Nanobody design against an Elsinoe Fido domain-containing protein

The target is a Fido domain-containing protein from Elsinoe, possibly a single domain of it.

Target sequence: MATIRSTHFLTAANVQTLHRLIMGMEIPLSQPSMLSSACESPANLQHYTGETNKFQIASHLAEKVARNHPFQDGNKRTSLLAADVFLRLNGAHLSVGGSQAIDELANAQVNVVTGRWTGEELGKYYQKIGTH

Starting nanobody (VHH) sequence: QVQLQESGGGLVQPGGSLRLSCAASGLPIDGYIGSWYRQAPGKERELVATTSPSGYSTQYADSVKGRFTISRDNAKNTVSLQMNSLKPEDTAVYYCNLRRYFIDSEEEYWGQGTQVTVSS

The two are predicted to dock like this:
């Protein structure tokens, strides 16, 4: 049984800090319970499924933040940044070069929000553009 | 060359209005957080107003809420600040700022500033 202690997860407070950074302002949560739920879901995924692929765990976090829509604005960009920070805490990252802005990369989240991609497909995309 | 050009500053009486404009050249401003800062003599530069890249969300310093309005026109590559009910305390050099985040870095640009003086 893999232990949760080998994986470092983001808290709701961590994601709020990232959101404030990327938005340049404090925007109140519209649904605080939705952010808490999104931040708890990656550990639940690992616990119930045994998932060990950090990119799949990261995409699950991103999917939940983007779909749960806890902020009034900036959910897709925040979901991407949260996934990248999660990966960096766990020995990977989404580095694709300096020319790709977060708002452009976050367009991948549109695929998940509209149902064009599953969370698993987003994870494969992250693995393609990421680095261990 | 990226350049931010502020305009619209000047001398105005208390209670008056001014509209500042920041015209960007050398980049499209889509994707950038737009902000206005101000700095009075002997004081630190302070944030006045911020608008999200789309303009959907805005935020203001408490001292200007209800009097100032930030807006942007991404098609015209401008960020603007409408300043109403001006007070002597609003006297400062006002700076336009654009900031955008990349996965491994950030870009930030400042204008040269425009003087606003509120005096009777």
């Amino acid at each position: 049984m893999a232990t949760i202690r080998s994986t470092h997860f983001l808290t709701a407070a961590n994601v709020q800090t990232l959101h404030r950074l990327i938005m340049g302002m404090e925007i109140p949560l519209s649904q605080p319970s939705m952010l808490s739920s999104a931040c708890e879901s990656p550990a639940n995924l690992q616990h119930y499924t045994g998932e060990t692929n950090k990119f799949q765990i990261a995409s699950h976090l991103a999917e939940k933040v983007a779909r749960n829509h806890p902020f009034q604005d900036g959910n897709k960009r925040t979901s991407l940044l949260a996934a990248d920070v999660f990966l960096r805490l766990n020995g990977a990252h989404l580095s694709v070069g300096g020319s790709q802005a977060i708002d452009e990369l976050a367009n991948a989240q549109v695929n998940v929000v509209t149902g064009r991609w599953t969370g698993e497909e987003l994870g494969k995309y992250y693995q393609k553009i990421g680095t261990h | 060359q990226v350049q931010l050009q502020e305009s619209g500053g000047g001398l105005v009486q208390p209670g008056g209005s001014l509209r500042l404009s920041c015209a960007a050249s050398g980049l499209p401003i889509d994707g950038y957080i737009g902000s206005w800062y101000r700095q009075a003599p002997g004081k630190e530069r302070e944030l006045v107003a911020t608008t999200s890249p789309s303009g959907y969300s805005t935020q203001y310093a408490d001292s200007v809420k209800g009097r100032f309005t930030i807006s942007r026109d991404n098609a015209k590559n401008t960020v603007s600040l409408q300043m109403n009910s001006l007070k002597p305390e609003d006297t400062a050099v006002y700076y336009c700022n654009l900031r955008r985040y990349f996965i491994d870095s950030e870009e930030e640009y400042w204008g040269q500033g425009t003087q606003v003086t509120v005096s009777s």

The site includes target residues Leu21 to Ile27, Asp73 and Arg77, with Asp84, Arg88 and the stretch around Ile102 facing the binder's CDR3. Numbering is sequential along each chain, not by an antibody scheme. All structures and binding effects here are model predictions, and experiments might show otherwise. Each step makes substitutions in the best design so far and is compared with it.

Step 1. The substitutions are p.Ser54His and p.Tyr56Arg in CDR2 and p.Tyr101Lys in CDR3. Ser54 has no stable contact, Tyr56 rests on target Asp73, and Tyr101 contacts target Leu21, Ile22 and Ile102. Per the model, the trio probably enhances recognition, and it is carried forward. The binder shifts: His54 hydrogen-bonds to target Asp73, Arg56 to the target Gln72 backbone, and Lys101, lying against target Ile22, bonds through its backbone to target Arg77. The new polar pairings may help, but no single change can be credited.

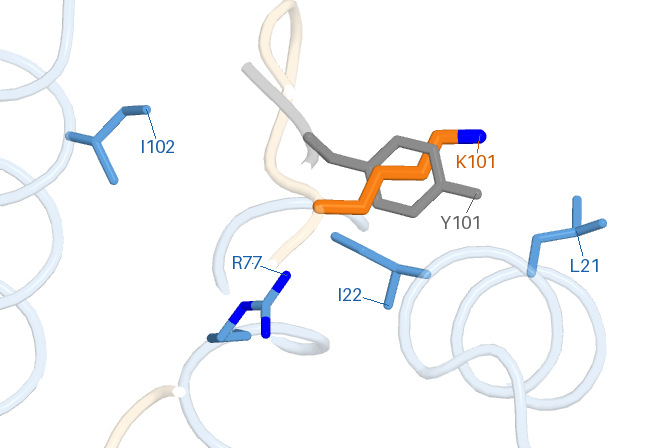
Binder p.Tyr101Lys near target Leu21, Ile22, Arg77 and Ile102, with the old side chain gray, the new one orange and target residues blue. The close-ups each come from a single predicted structure, whose polar contacts are dashed; the text follows the consensus of the predictions, so the two can differ.

Step 2. In CDR2, p.His54Ser, p.Arg56Ala and p.Ser57Thr replace residues touching target Asp73, Gln72, and both Ile27 and Gln72, respectively. The mutant looks like a wash in the predictions and is not kept. Ser54 preserves the hydrogen bonds to target Asp73, Ala56 loses its backbone partner, and Thr57 adds packing on target Met25 and Pro28. Gains and losses may cancel.

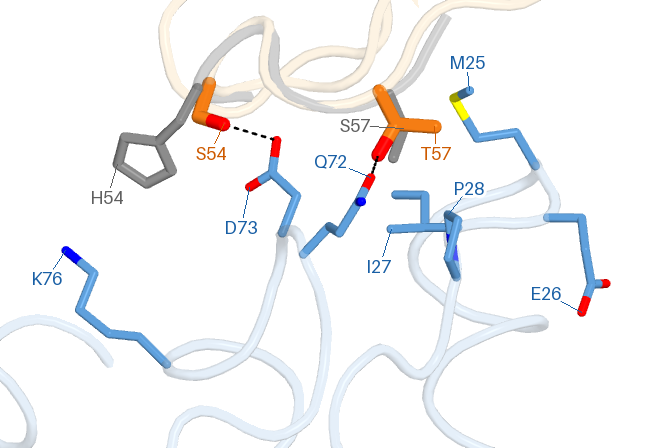
Binder p.Ser57Thr and p.His54Ser near target Met25, Ile27, Pro28, Gln72 and Asp73.

Step 3. The substitutions are p.Gly55Asp and p.Thr58Gly in CDR2 and p.Ile103Glu in CDR3. The old residues only graze target Asp73, Met25, and Asp84 and Arg88, respectively. Against the best design so far, predicted binding is judged far worse, and the variant is dropped. No reliable pose emerges. New acids near target Asp73 and Asp84 could be repelled, and Gly58 could loosen the binder's strand.

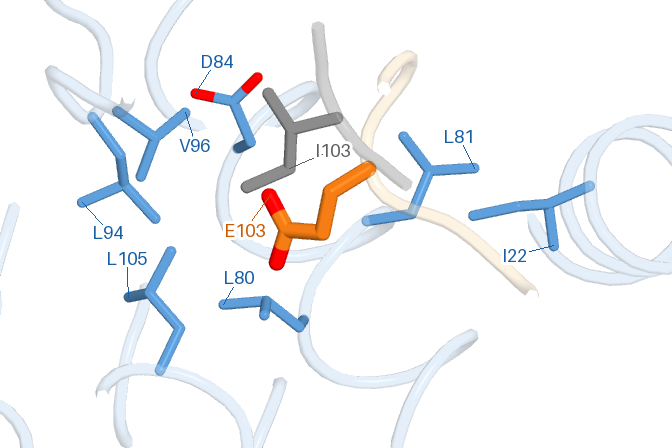
Binder p.Ile103Glu overlaid on the earlier pose, near target Leu80, Leu81, Asp84 and Val96.

Step 4. In CDR3, p.Lys101Glu reverses the charge of a residue that contacts target Ile22 and Arg77. Per the model, this probably impairs recognition severely, so Lys101 stays. The complex cannot be placed with confidence. A carboxylate may be ill-suited to the backbone carbonyls around target Leu21, which a lysine amine can satisfy.

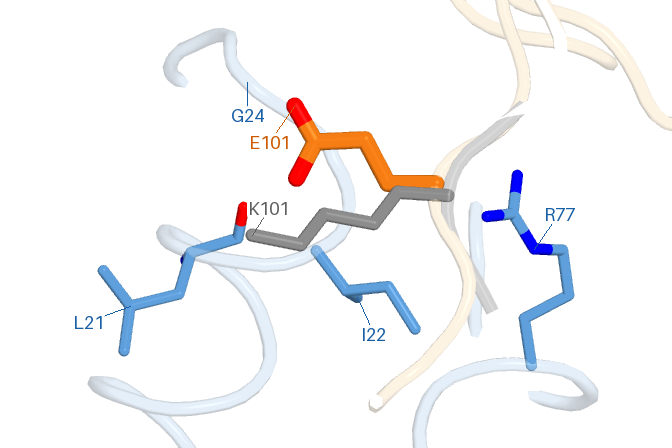
Binder p.Lys101Glu overlaid on the earlier pose, near target Leu21, Ile22, Gly24 and Arg77.

Step 5. In CDR3, p.Asp104Gly replaces a residue salt-bridged to target Arg88. The mutant looks like an improvement in the predictions and is carried forward. Gly104 just brushes target Ile102, while binder Phe102 gains target Ala106 and binder Arg100 loses target Arg77 and Asp103. Glycine may let the loop settle more comfortably, outweighing the lost salt bridges.

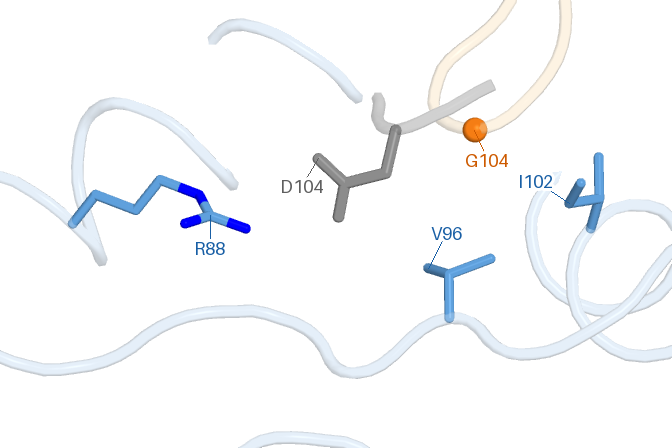
Binder p.Asp104Gly near target Arg88, Val96 and Ile102.

Step 6. In CDR2, p.Arg56Lys replaces a residue that rests on target Gln72 and hydrogen-bonds to its backbone. Predicted binding is judged equivalent, and Arg56 stays. Lys56 keeps the packing without the hydrogen bond, suggesting that the bond contributes little.

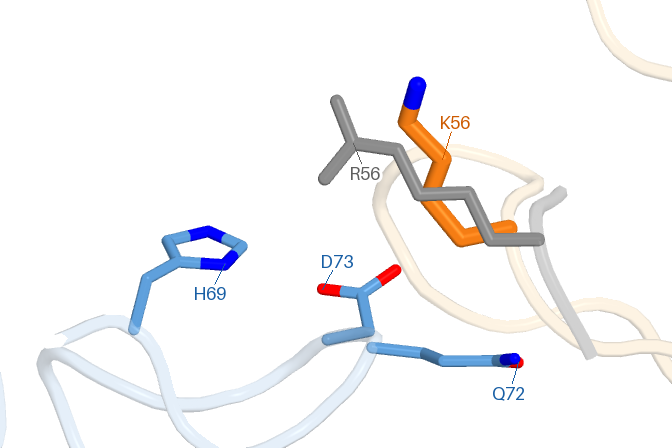
Binder p.Arg56Lys near target His69, Gln72 and Asp73.

Step 7. The substitutions are p.His54Arg in CDR2 and p.Ile103Val in CDR3. His54 bonds to target Asp73, and Ile103 now lies against target Leu80 and Asp84. Per the model, the pair probably impairs recognition, and it is dropped. Arg54 adds a salt bridge to target Asp73 and hydrogen bonds to His69 and Gln72, while binder Arg56 loses its bond to Gln72. Val103 touches target Leu80 and Leu81. The shorter side chain may fill this patch less well, though it is not tested alone.

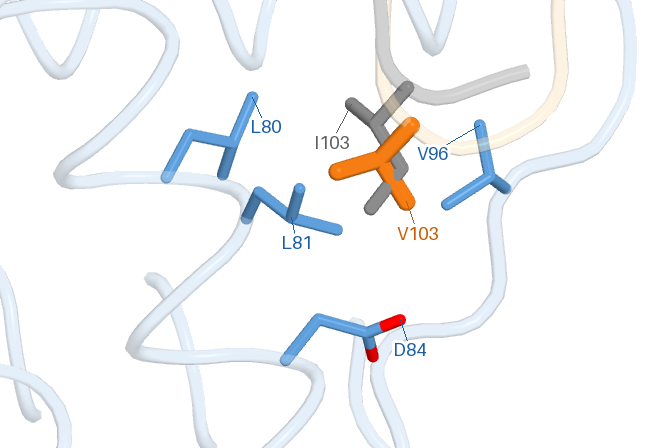
Binder p.Ile103Val near target Leu80, Leu81, Asp84 and Val96.

Step 8. The substitutions are p.Ile33Val in CDR1 and p.Phe102Gln in CDR3. Ile33 touches target Met23 and Met25, and Phe102 lies against target Arg77, Leu80, Ile102 and Ala106. The mutant looks like an improvement in the predictions, and both changes are kept. Val33 retains only target Met25, and Gln102 makes glancing contact with target Ile22, Ile102 and Ala106. These sparser contacts do not explain the gain.

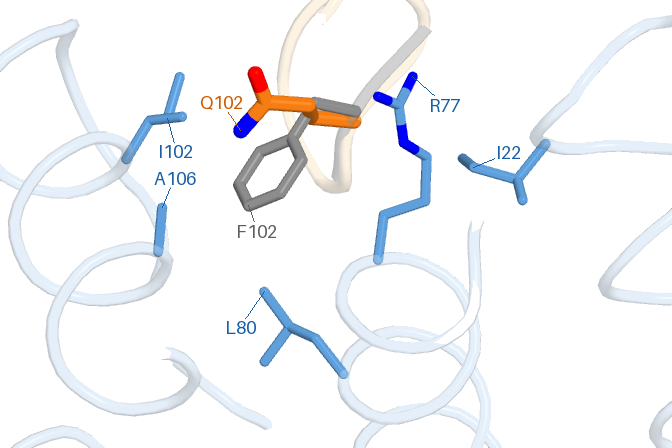
Binder p.Phe102Gln near target Ile22, Arg77, Leu80, Ile102 and Ala106.

Step 9. In CDR2, p.Thr50Ser and p.Arg56Ile replace residues resting on target Met25 and Gln72, respectively. Predicted binding is judged far worse, and neither is kept. Both new residues retain those partners, but binder His54 loses a hydrogen bond to target Asp73 and binder Gln59 its packing on target Glu26. Removing the threonine methyl, or adding a β-branched residue at 56, may unsettle the loop.

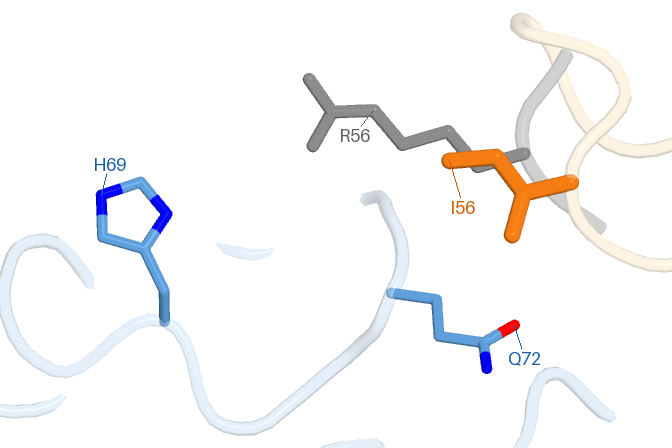
Binder p.Arg56Ile near target His69 and Gln72.

Step 10. In CDR3, p.Arg100Tyr and p.Gly104Thr replace residues in slight contact with target Arg77 and with target Val96 and Ile102, respectively. Per the model, the pair probably leaves recognition intact, and it is not adopted. Tyr100 settles against target Arg77, binder Gln102 gains target Leu80, and Thr104 remains marginal. Both positions seem peripheral enough to tolerate these changes.

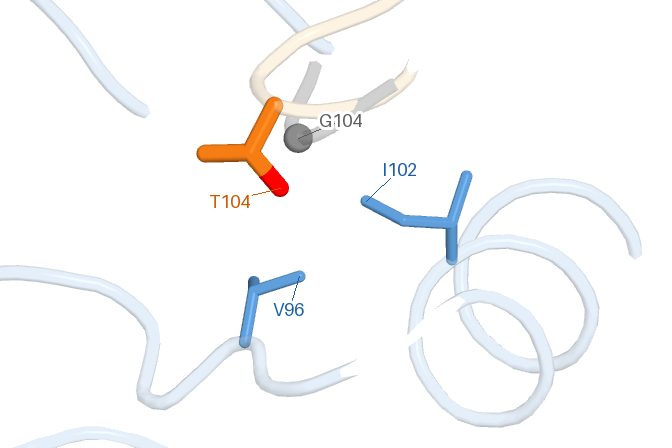
Binder p.Gly104Thr near target Val96 and Ile102.

Step 11. The substitutions are p.His54Arg and p.Arg56Leu in CDR2 and p.Arg100Tyr in CDR3. The old residues bond to target Asp73, rest on Gln72 and skim Arg77, respectively. The mutant looks like a wash in the predictions and is set aside. Arg54 bonds to target Gln72 and Asp73, Leu56 hardly reaches Gln72, and Tyr100 meets target Arg77. Arg54 thus seems tolerable, which casts more suspicion on Val103 in step 7.

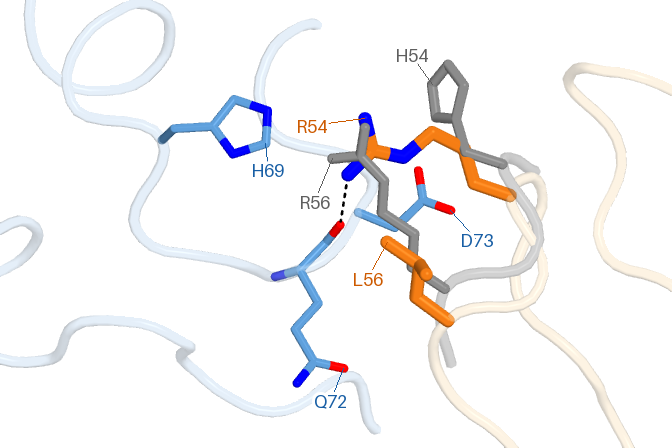
Binder p.His54Arg and p.Arg56Leu near target His69, Gln72 and Asp73.

Step 12. In CDR3, the substitutions are p.Lys101Tyr and p.Ser105Asp. Lys101 hydrogen-bonds to the target Leu21 backbone and contacts target Ile22 and Arg77, while Ser105 grazes target Ile102. Predicted binding is judged far worse, and the variant is dropped. Tyr101 trades those partners for target Leu81, Asp105 has no stable contact, and binder Val33 and Ser52 leave target Met25. The starting tyrosine may no longer suit this interface, though Asp105 could share the blame.

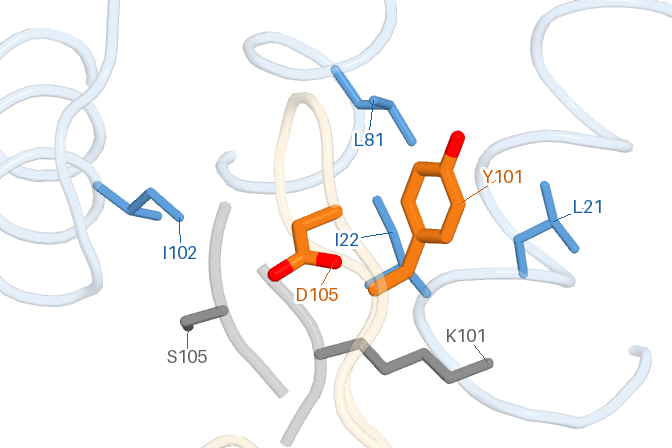
Binder p.Lys101Tyr and p.Ser105Asp near target Leu21, Ile22, Leu81 and Ile102.

Step 13. The substitutions are p.Val33Asp in CDR1 and p.Arg99Thr in CDR3. Val33 rests on target Met25, and Arg99 hydrogen-bonds to the target Gly24 backbone. Per the model, the pair probably impairs recognition greatly, and it is discarded. No dependable pose is found. Aspartate would put a charge against methionine, and threonine is likely too short to replace arginine's bond.

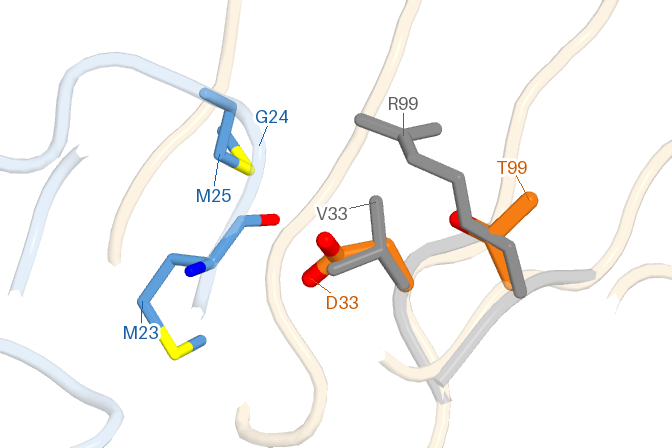
Binder p.Val33Asp and p.Arg99Thr overlaid on the earlier pose, near target Met23, Gly24 and Met25.

Step 14. The substitutions are p.Gly31His, p.Pro53Glu and p.Arg100Leu, one in each CDR. Gly31 bonds through its backbone to target Arg77, Pro53 lies against target Met23 and Asp73, and Arg100 skims target Arg77. The mutant looks like a large step backward in the predictions and is dropped. His31 loses the bond, Leu100 rests on target Arg77, and Glu53 salt-bridges to that arginine but sits close to target Asp73. Repulsion or crowding may explain why binder Val33 and Ser52 also lose target Met25.

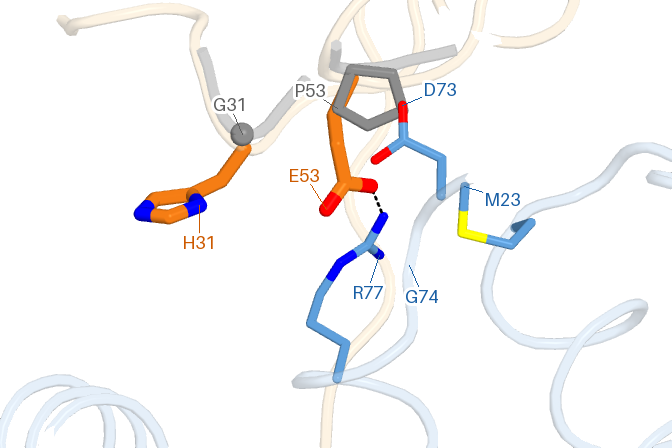
Binder p.Pro53Glu and p.Gly31His near target Met23, Asp73, Gly74 and Arg77.

Step 15. The substitutions are p.Val33Ser in CDR1 and p.Pro53Gly in CDR2, replacing residues that touch target Met25 and target Met23 and Asp73, respectively. Predicted binding is judged far worse, and neither is kept. The pose becomes uncertain. Both changes remove nonpolar surface from the methionines, and glycine may also make CDR2 too flexible.

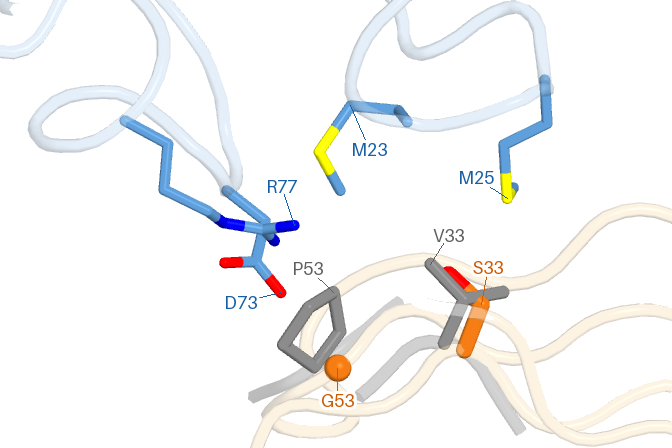
Binder p.Pro53Gly and p.Val33Ser near target Met23, Met25, Asp73 and Arg77.

Step 16. The substitutions are p.Ser52His and p.Gln59Ile in CDR2 and p.Lys101Tyr in CDR3. Ser52 touches target Met25 and Ile27 and bonds to Asp73. Gln59 touches target Met25 and bonds to the Glu26 backbone, and Lys101 contacts target Leu21, Ile22 and Arg77. Per the model, the trio probably impairs recognition severely, and it is dropped. No trustworthy pose results. Histidine may overfill a tight space, isoleucine cannot make glutamine's hydrogen bond, and Lys101 is again missing.

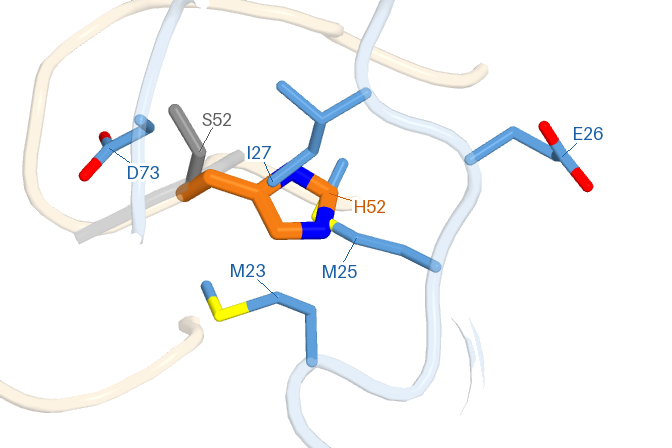
Binder p.Ser52His overlaid on the earlier pose, near target Met23, Met25, Glu26, Ile27 and Asp73.

The overall best design comes from step 8 and carries p.Ile33Val, p.Ser54His, p.Tyr56Arg, p.Tyr101Lys, p.Phe102Gln and p.Asp104Gly. It is predicted to bind far better than the starting nanobody, with a confidently modelled interface.

Final sequence: QVQLQESGGGLVQPGGSLRLSCAASGLPIDGYVGSWYRQAPGKERELVATTSPHGRSTQYADSVKGRFTISRDNAKNTVSLQMNSLKPEDTAVYYCNLRRKQIGSEEEYWGQGTQVTVSS

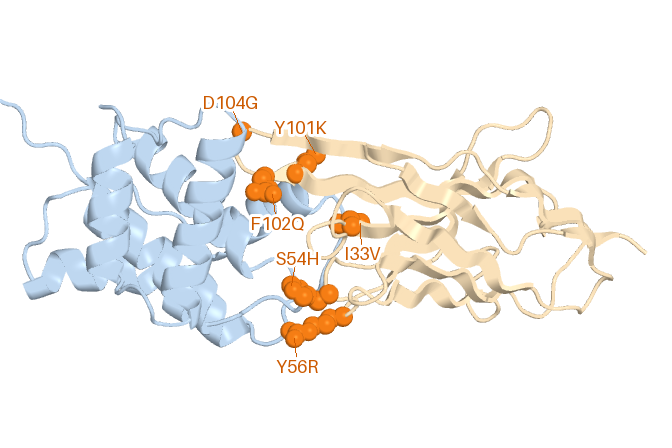
The final complex, with the target pale blue, the binder pale orange and side chains that differ from the start as orange spheres.

For this target, the predictions favor compact side chains with nonpolar surface at binder Val33, Thr50 and Pro53, covering target Met23 and Met25. They favor a small hydrogen-bonding residue at binder 52 and a donor at 54 for target Asp73. Binder Gln59, Arg99 and Lys101 supply long donors to the target backbone at Glu26, Gly24 and Leu21. Binder Gly31 bonds to target Arg77, and Ile103 covers target Leu80, Asp84 and Val96. Binder positions 56, 100 and 104 allow some variety, and 102 need not be aromatic.

The predictions disfavor glutamate at binder 101 most clearly. From combined substitutions, they also argue against acids at binder 33, 53, 55 and 103, a return to tyrosine at 101, and thinning the cover over the target methionines. An extra salt bridge is not in itself a sign of better predicted binding.